# Changes to a minibinder against a bacterial sensory transduction regulator

Target, a bacterial sensory transduction regulator (possibly one domain of it): MPSWYELREHARTQYELDRTEDDWFSLLWTYESGRTQQIVVTRYESFDQEWVEFRSFVCKEADMNPRVALRRNADLGLGALALDEDGDYALIHRAPLATMDQDEFALPLRALATIADQMEIQQTARDEF

Starting binder: ERESNYIVTYEEFLEYILDILERRIAEYERKIASGTATDADKVKYAIKIIQYTLFEKQLRKAQ

Predicted structure:
């Protein structure tokens, strides 16, 4: 089982990190389209253990109908779409650090940003009608 | 070797994820069939099946 420090150092060696702090780090994914998407990975404590949260911004509250957001949640293979207190929709995935292995880290790191970027694209196209 | 922070297309990403999930599912199925799967392995197996089903649905929407 990795420590947070070991997980962050693993990430630093495997990827190009954008920002690195004591309890969080971020990186940018680049897509063939030229678009980029940020993902933020945060350590926190809850229920007497350490957790890792993966978070990627999707769009502003006004840009997505709440019923659409709820329906999209039902189809997510990973993560959950949430509206935060700043009025931002974000995709969030949380997992205990104690059970995290390379795949349980690598999959959400890549998938959450990609799904968030795809959701933003779909919402923009819809809004243009 | 450091992996690239680059992803080709959403459809290709979905195909990549499904390939990974298929390999993991097969690994868990072998453990279950051989009687060496732990309770944790069985839970992870169920999660991978659900993830596969949902990502496969997304791929069909993208095609």
């Amino acid at each position: 089982m990795p420590s947070w420090y070991e997980l962050r150092e693993h990430a630093r060696t495997q990827y190009e990190l954008d920002r690195t702090e004591d309890d969080w780090f971020s990186l940018l994914w680049t897509y063939e389209s030229g678009r980029t998407q940020q993902i933020v990975v945060t350590r926190y404590e809850s229920f007497d253990q350490e957790w890792v949260e993966f978070r990627s911004f999707v769009c502003k509250e006004a840009d997505m109908n709440p019923r659409v957001a709820l329906r999209r949640n039902a189809d997510l293979g990973l993560g959950a779409l949430a509206l935060d207190e700043d009025g931002d929709y974000a995709l969030i995935h949380r997992a205990p650090l104690a059970t995290m292995d390379q795949d349980e880290f690598a999959l959400p790191l890549r998938a959450l940003a990609t799904i968030a970027d795809q959701m933003e694209i779909q919402q923009t196209a819809r809004d243009e009608f | 070797e450091r992996e690239s922070n680059y992803i080709v297309t959403y459809e290709e990403f979905l195909e990549y994820i499904l390939d990974i999930l298929e390999r993991r599912i097969a690994e868990y199925e072998r453990k279950i069939a051989s009687g060496t799967a732990t309770d944790a392995d069985k839970v992870k197996y169920a999660i991978k099946i659900i993830q596969y089903t949902l990502f496969e649905k997304q791929l069909r929407k993208a095609q």

All structures and binding effects described here were computed, and none was measured.

## Mutant 1: V8L/A40V

Binder residue V8 lay in the N-terminal loop and A40 in helix 2. The starting design could not be placed reliably on the target, so neither had assignable contacts. The pair of changes was predicted to be advantageous, and this mutant became the parent. L8 formed a backbone-to-backbone hydrogen bond with target E32, while V40 made no consistent contact. A backbone bond does not require leucine, so the benefit may have been conformational, and neither change could be credited alone.

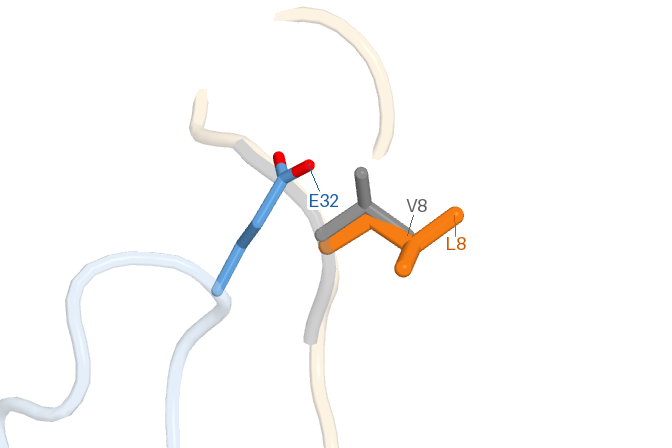
V8L beside target E32, with the old side chain in gray, the new one in orange and the target in blue. Each close-up shows one of several predicted models, with close polar atoms joined by dashes; only those that persist from model to model count as bonds in the text.

## Mutant 2: R24H

In the parent, R24 of helix 1 formed salt bridges with target D101 and D103 and rested against D103. Histidine here was predicted to be severely damaging. The binder no longer had a dependable placement. Histidine is shorter than arginine and mostly uncharged at neutral pH, so it probably could not sustain the pairing with these aspartates.

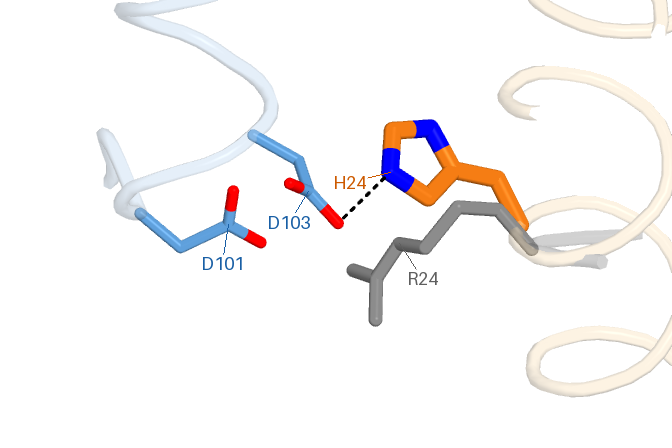
R24H with target D101 and D103.

## Mutant 3: I7L/K44H

Loop residue I7 lay against target W29 and Y31 and shared backbone hydrogen bonds with T30 and E32. K44, in helix 2, formed salt bridges with target D101 and E104 and bonded to the T99 backbone. The prediction for the double change was damaging. No reliable complex emerged. Moving the side-chain branch at position 7 may have disturbed the backbone pairing, and histidine likely removed a useful charge, but the effects were not separated.

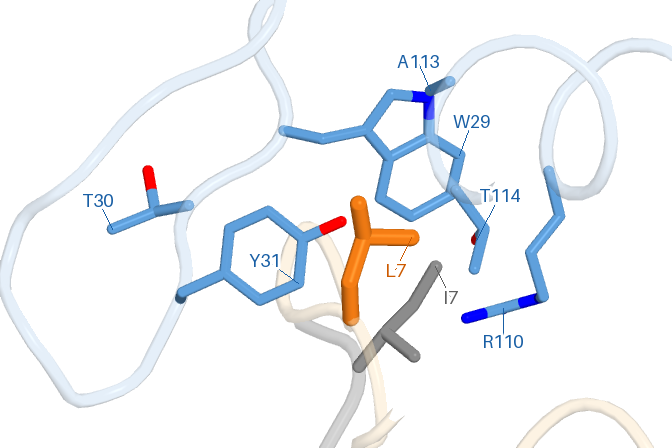
I7L among target W29, T30, Y31, R110 and T114.

## Mutant 4: Y28K

Y28, in helix 1, only grazed target D101 and E104. Its replacement by lysine was predicted to be damaging. K28 found no lasting partner, and the salt bridges from binder R24 to target D101 and from binder K48 to target E104 disappeared. Another positive charge may have unsettled the basic residues already serving this acidic patch.

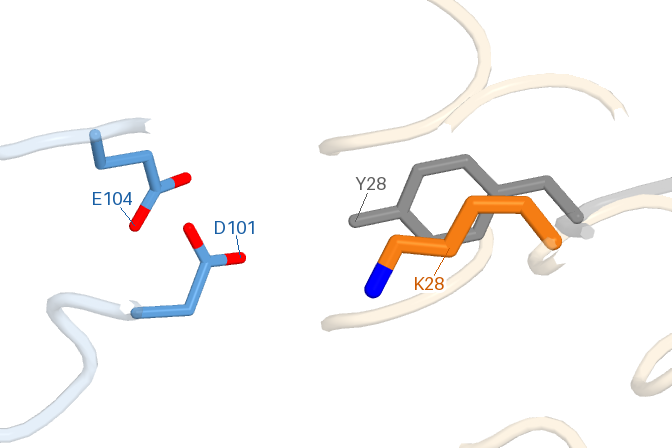
Y28K near target D101 and E104.

## Mutant 5: T9K/L54H

Loop residue T9 brushed target E32, and L54 of helix 2 sat against target D75, L76 and G77. Together the changes were modelled as damaging. K9 remained marginal to E32, while H54 kept the leucine's neighbours and added a hydrogen bond to the G77 backbone. Elsewhere, binder I7 gained target T114 but lost its backbone bond to E32, and binder Y6 and F55 lost target Y31 and I115, respectively. The additions apparently did not offset these scattered losses.

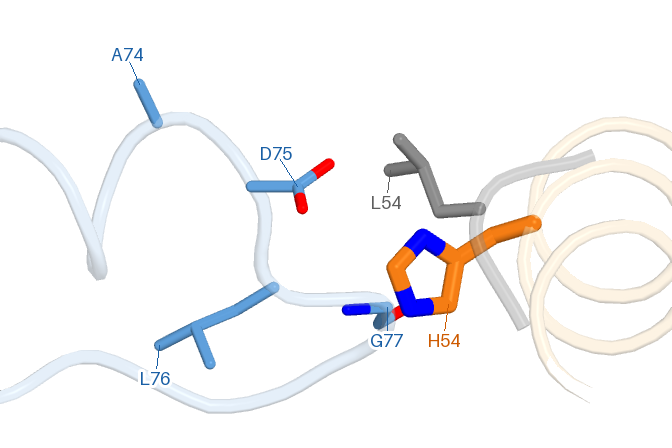
L54H with target A74, D75, L76 and G77.

## Mutant 6: T9R/K48Y

T9, at the fringe of target E32, was changed along with K48 of helix 2, which formed salt bridges with target D103 and E104. A damaging effect was predicted. R9 hardly engaged E32, and Y48 offered only a hydrogen bond to E104. Binder I20 and L21 also left target L107, and binder K44 lost its bridge to D101. The missing charge at position 48 was a plausible cause, although R9 may have contributed.

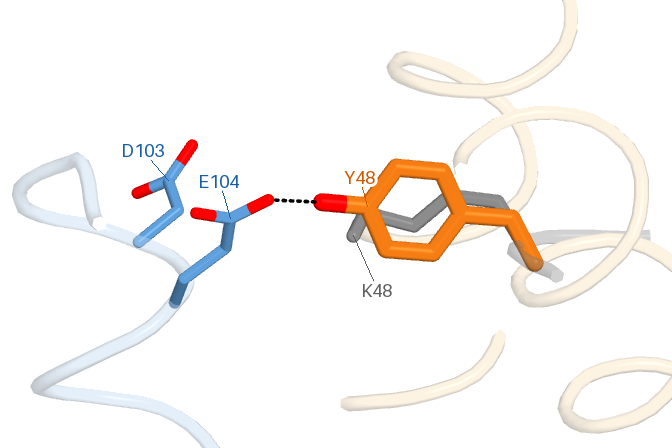
K48Y facing target D103 and E104.

## Mutant 7: F13V/K44M

F13 of helix 1 covered target R110, A111 and T114, while K44 engaged target T99, D101 and E104. This combination was predicted to be damaging. V13 retained R110 and T114 but not A111, and M44 had no persistent contact. Other pairings shifted: binder R23 gained a salt bridge to target D103 as binder K48 lost its own. Both a smaller hydrophobic side chain and a lost charge could have mattered.

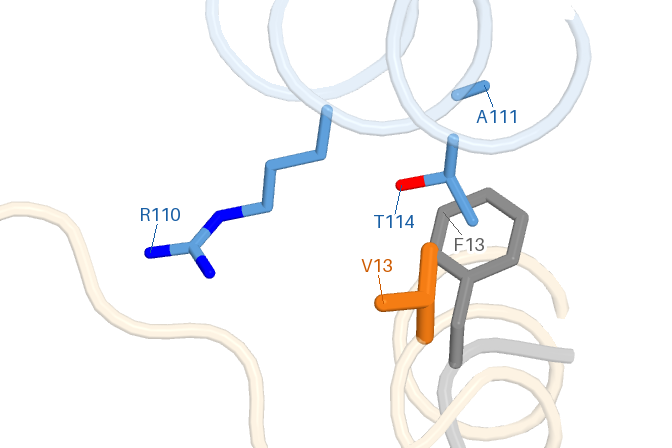
F13V against target R110, A111 and T114.

## Mutant 8: R24L/K44R

Binder R24 and K44 shared target D101 as a salt-bridge partner and also paired with D103 and E104, respectively. Changing both came out as damaging in the prediction. L24 leaned on D103 and E104 with no charge to complement them, and R44 merely touched target T99. Arginine kept the positive charge without reproducing the lysine's bridges, suggesting that geometry mattered too, at least alongside L24.

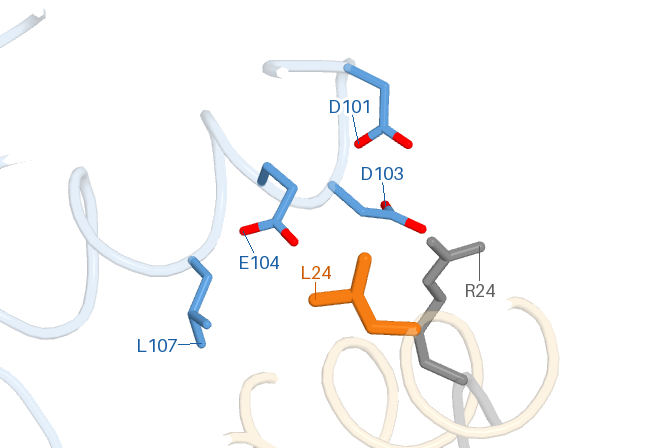
R24L with target D101, D103, E104 and L107.

## Mutant 9: N5M/R24H

Loop residue N5 hydrogen-bonded to the backbone of target E16 and L28, touched W29 and paired its own backbone with T30. R24 bridged target D101 and D103. The changes were predicted to be damaging. M5 lay against Y15, L27 and W29 and kept the T30 pairing, but lacked the amide's hydrogen bonds. H24 hydrogen-bonded to D103 without forming salt bridges. Lost polar interactions probably explained the decline, though it was unclear why this mutant fared less badly than R24H alone.

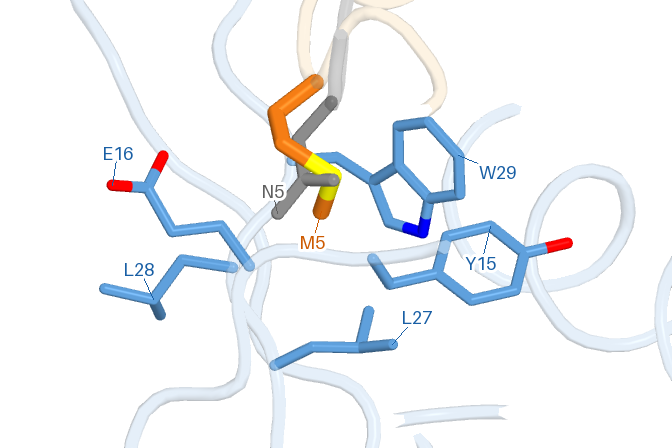
N5M among target Y15, E16, L27, L28 and W29.

## Mutant 10: F13T/F55S

F13 rested on target R110, A111 and T114, and F55 of helix 2 on target G77, L78 and I115. Exchanging both rings for small polar side chains was predicted to be damaging. T13 hydrogen-bonded to T114 and kept A111 but lost R110, while S55 scarcely reached G77. Binder Y6 also lost its packing along target T30 to E32. New contacts, including binder I17 with target A111, seemingly could not replace the surface the rings had buried.

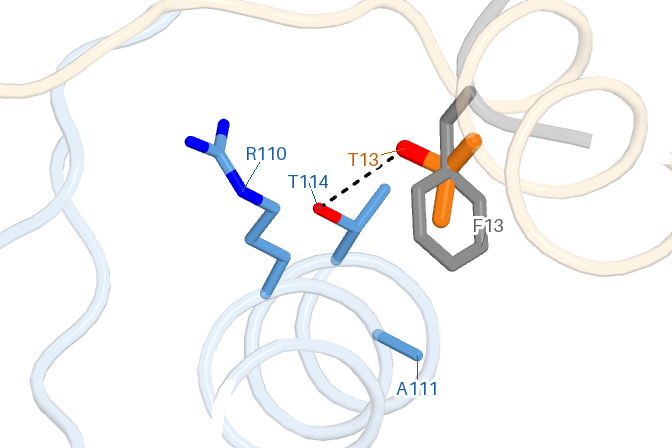
F13T with target R110, A111 and T114.

## Mutant 11: E3H/F55L

Loop residue E3 made only glancing contact with target Q14, whereas F55 lay against target G77, L78 and I115. The computed effect was strongly damaging. The binder's position became too uncertain for contacts to be read. Leucine may have been an inadequate substitute for the broad aromatic ring, but an effect of E3H could not be excluded.

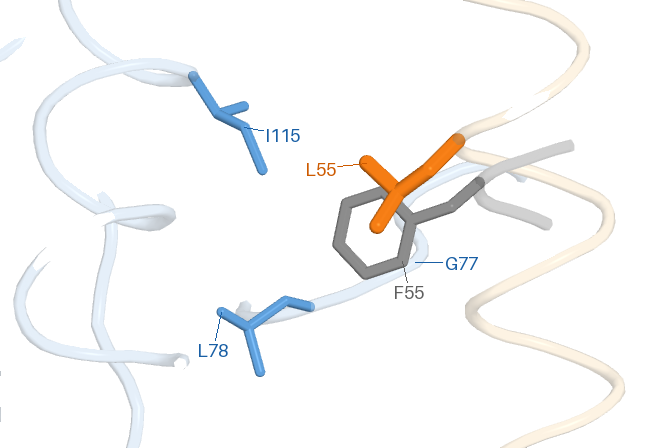
F55L near target G77, L78 and I115.

## Mutant 12: Y6R/K44R

Y6 stretched along target T30, Y31 and E32 from the binder's loop, and K44 held target T99, D101 and E104. Arginine at both positions was predicted to be highly damaging. No trustworthy arrangement of the complex was found. Because K44R had been compatible with a defined complex in mutant 8, suspicion fell on the loss of the tyrosine ring, though Y6R was not tested alone.

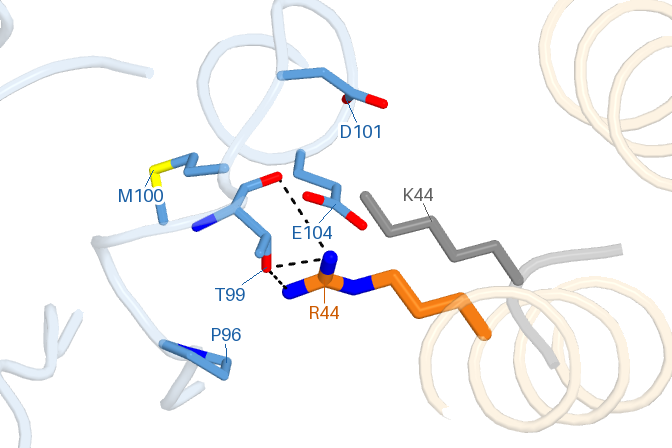
K44R with target T99, M100, D101 and E104.

## Mutant 13: N5Q

Binder N5 touched target W29 and hydrogen-bonded to the backbone at E16, L28 and T30. Lengthening it to glutamine was predicted to be advantageous, and the change was carried into the parent. Q5 preserved all those interactions and added packing against target Y15 and E16, while binder E3 also gained Y15. The extra methylene likely improved the fit while retaining the amide that methionine had lacked.

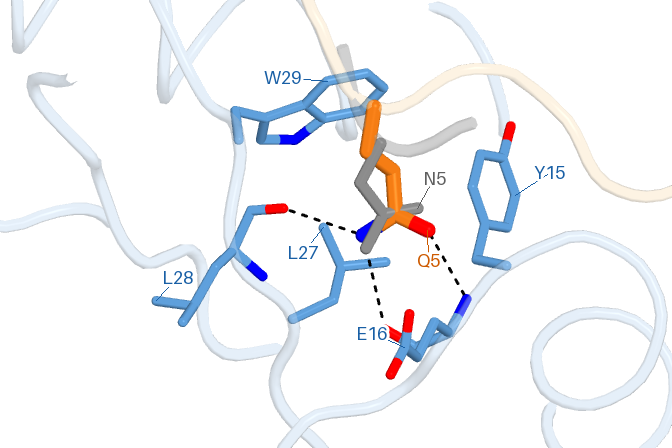
N5Q among target Y15, E16, L27, L28 and W29.

## Mutant 14: T53A

T53, in helix 2, had no sustained contact with the target. Alanine was predicted to be tolerated, with essentially no gain or loss, and the parent kept T53. A53 likewise stayed out of the interface, consistent with a position that contributed little to it.

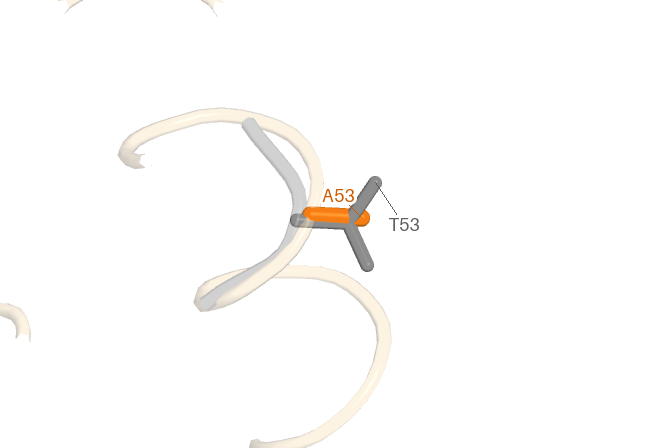
T53A, with no target residue close enough to be drawn.

## Mutant 15: S4A/L54V

Loop residue S4 lightly touched target W29 and R110, and in the current parent L54 sat against target L76 and G77. Trimming both side chains was predicted to be very damaging. The binder could not be positioned with confidence. Valine has less reach than leucine and suits helices less well, while alanine removed a hydroxyl that might have shaped the loop. The parent's contacts did not explain the size of the effect.

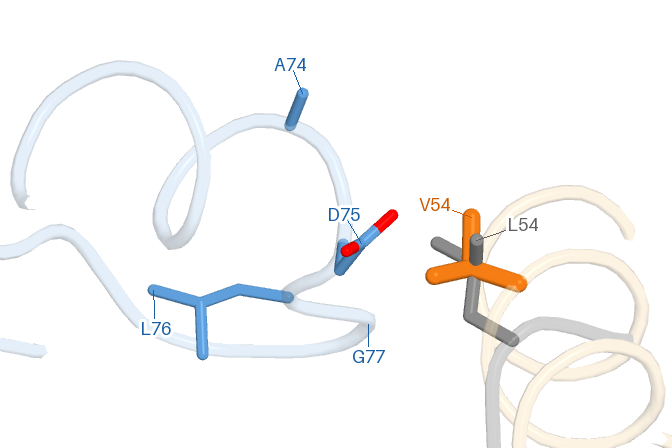
L54V beside target A74, D75, L76 and G77.

## Mutant 16: R2S/K48H

R2, near the binder's N-terminus, lay across target Q14, Y15 and E16, and K48 bridged target D103 and E104. The prediction was severely damaging. Neither S2 nor H48 maintained a target contact. Binder E3 lost its hold on target Q14 and Y15, and binder Q5 its packing against E16, although V40 and L54 picked up contacts elsewhere. The mutant appeared to weaken two separate anchoring regions at once.

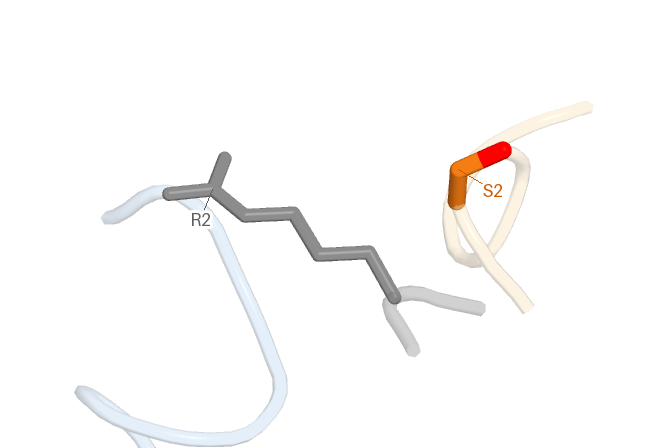
R2S, with the old binder laid onto the new pose and no target residue near enough to be drawn.

## Mutant 17: L8P/Y10F

In this parent, loop residue L8 only skimmed target E32, while Y10 of helix 1 rested on target T114 and Q118. The changes were predicted to be advantageous, and both entered the parent. P8 made a backbone-to-backbone hydrogen bond with E32, F10 kept the tyrosine's contacts, and binder Y16 gained a hydrogen bond to target R110. Proline may have steadied the loop with its carbonyl facing the target, and the hydroxyl at position 10 seemed dispensable. Their separate contributions remained unknown.

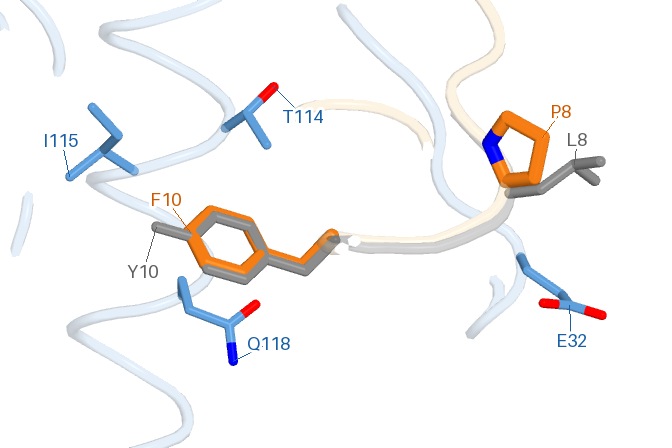
L8P and Y10F with target E32, T114, I115 and Q118.

## Mutant 18: P8E/I17M

P8 was bonded through its backbone to target E32, and I17 of helix 1 touched target L107. An advantageous effect was predicted, making this mutant the new parent. M17 reached target A111 as well as L107, and binder F13 gained target I115. However, E8 placed a negative charge near that of E32, and binder Y16 lost its hydrogen bond to R110. Broader hydrophobic packing plausibly outweighed these costs, but neither change was examined alone.

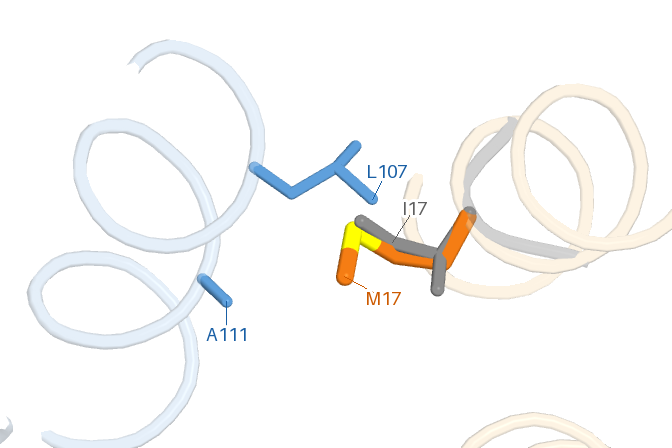
I17M against target L107 and A111.

## The resulting design

Mutant 18 was the best design overall, differing from the start by N5Q/V8E/Y10F/I17M/A40V. Together these changes were predicted to be strongly advantageous, and the interface was modelled with confidence.

Final binder: ERESQYIETFEEFLEYMLDILERRIAEYERKIASGTATDVDKVKYAIKIIQYTLFEKQLRKAQ

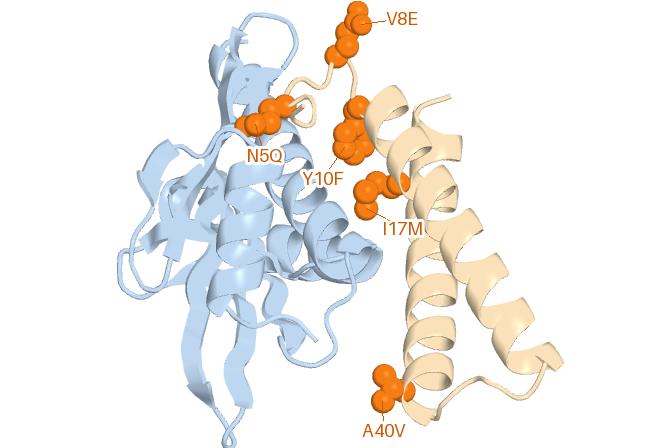
The whole final complex, with the target in pale blue, the binder in pale orange and the side chains that differ from the start as orange spheres.

## What the predictions favored

Along the target's Q14 to E16 segment and L28 to Y31 strand, the predictions favored a binder loop that combined backbone pairing with close packing by R2, E3, Y6 and I7. Glutamine did best of the residues tried at position 5, supplying both reach and an amide for the target's backbone.

On the target helix from L107 to Q118, the favored binder side chains were large and mostly hydrophobic: F10, F13, Y16, M17, I20 and L21. Binder L54 and F55 similarly covered the target's L76 to L78 loop. Every mutant with a smaller or more polar residue at position 13, 54 or 55 was predicted to be damaging, though each carried a second change.

At the acidic patch of target D101, D103 and E104, the predictions favored long, positively charged side chains, specifically binder R24, K44 and K48, with the most direct evidence for R24. They argued against replacing these with histidine or other neutral residues, assuming that arginine could stand in for K44, or adding a lysine at position 28. Mutants that traded salt bridges or aromatic packing for a new hydrogen bond were consistently predicted to fare worse.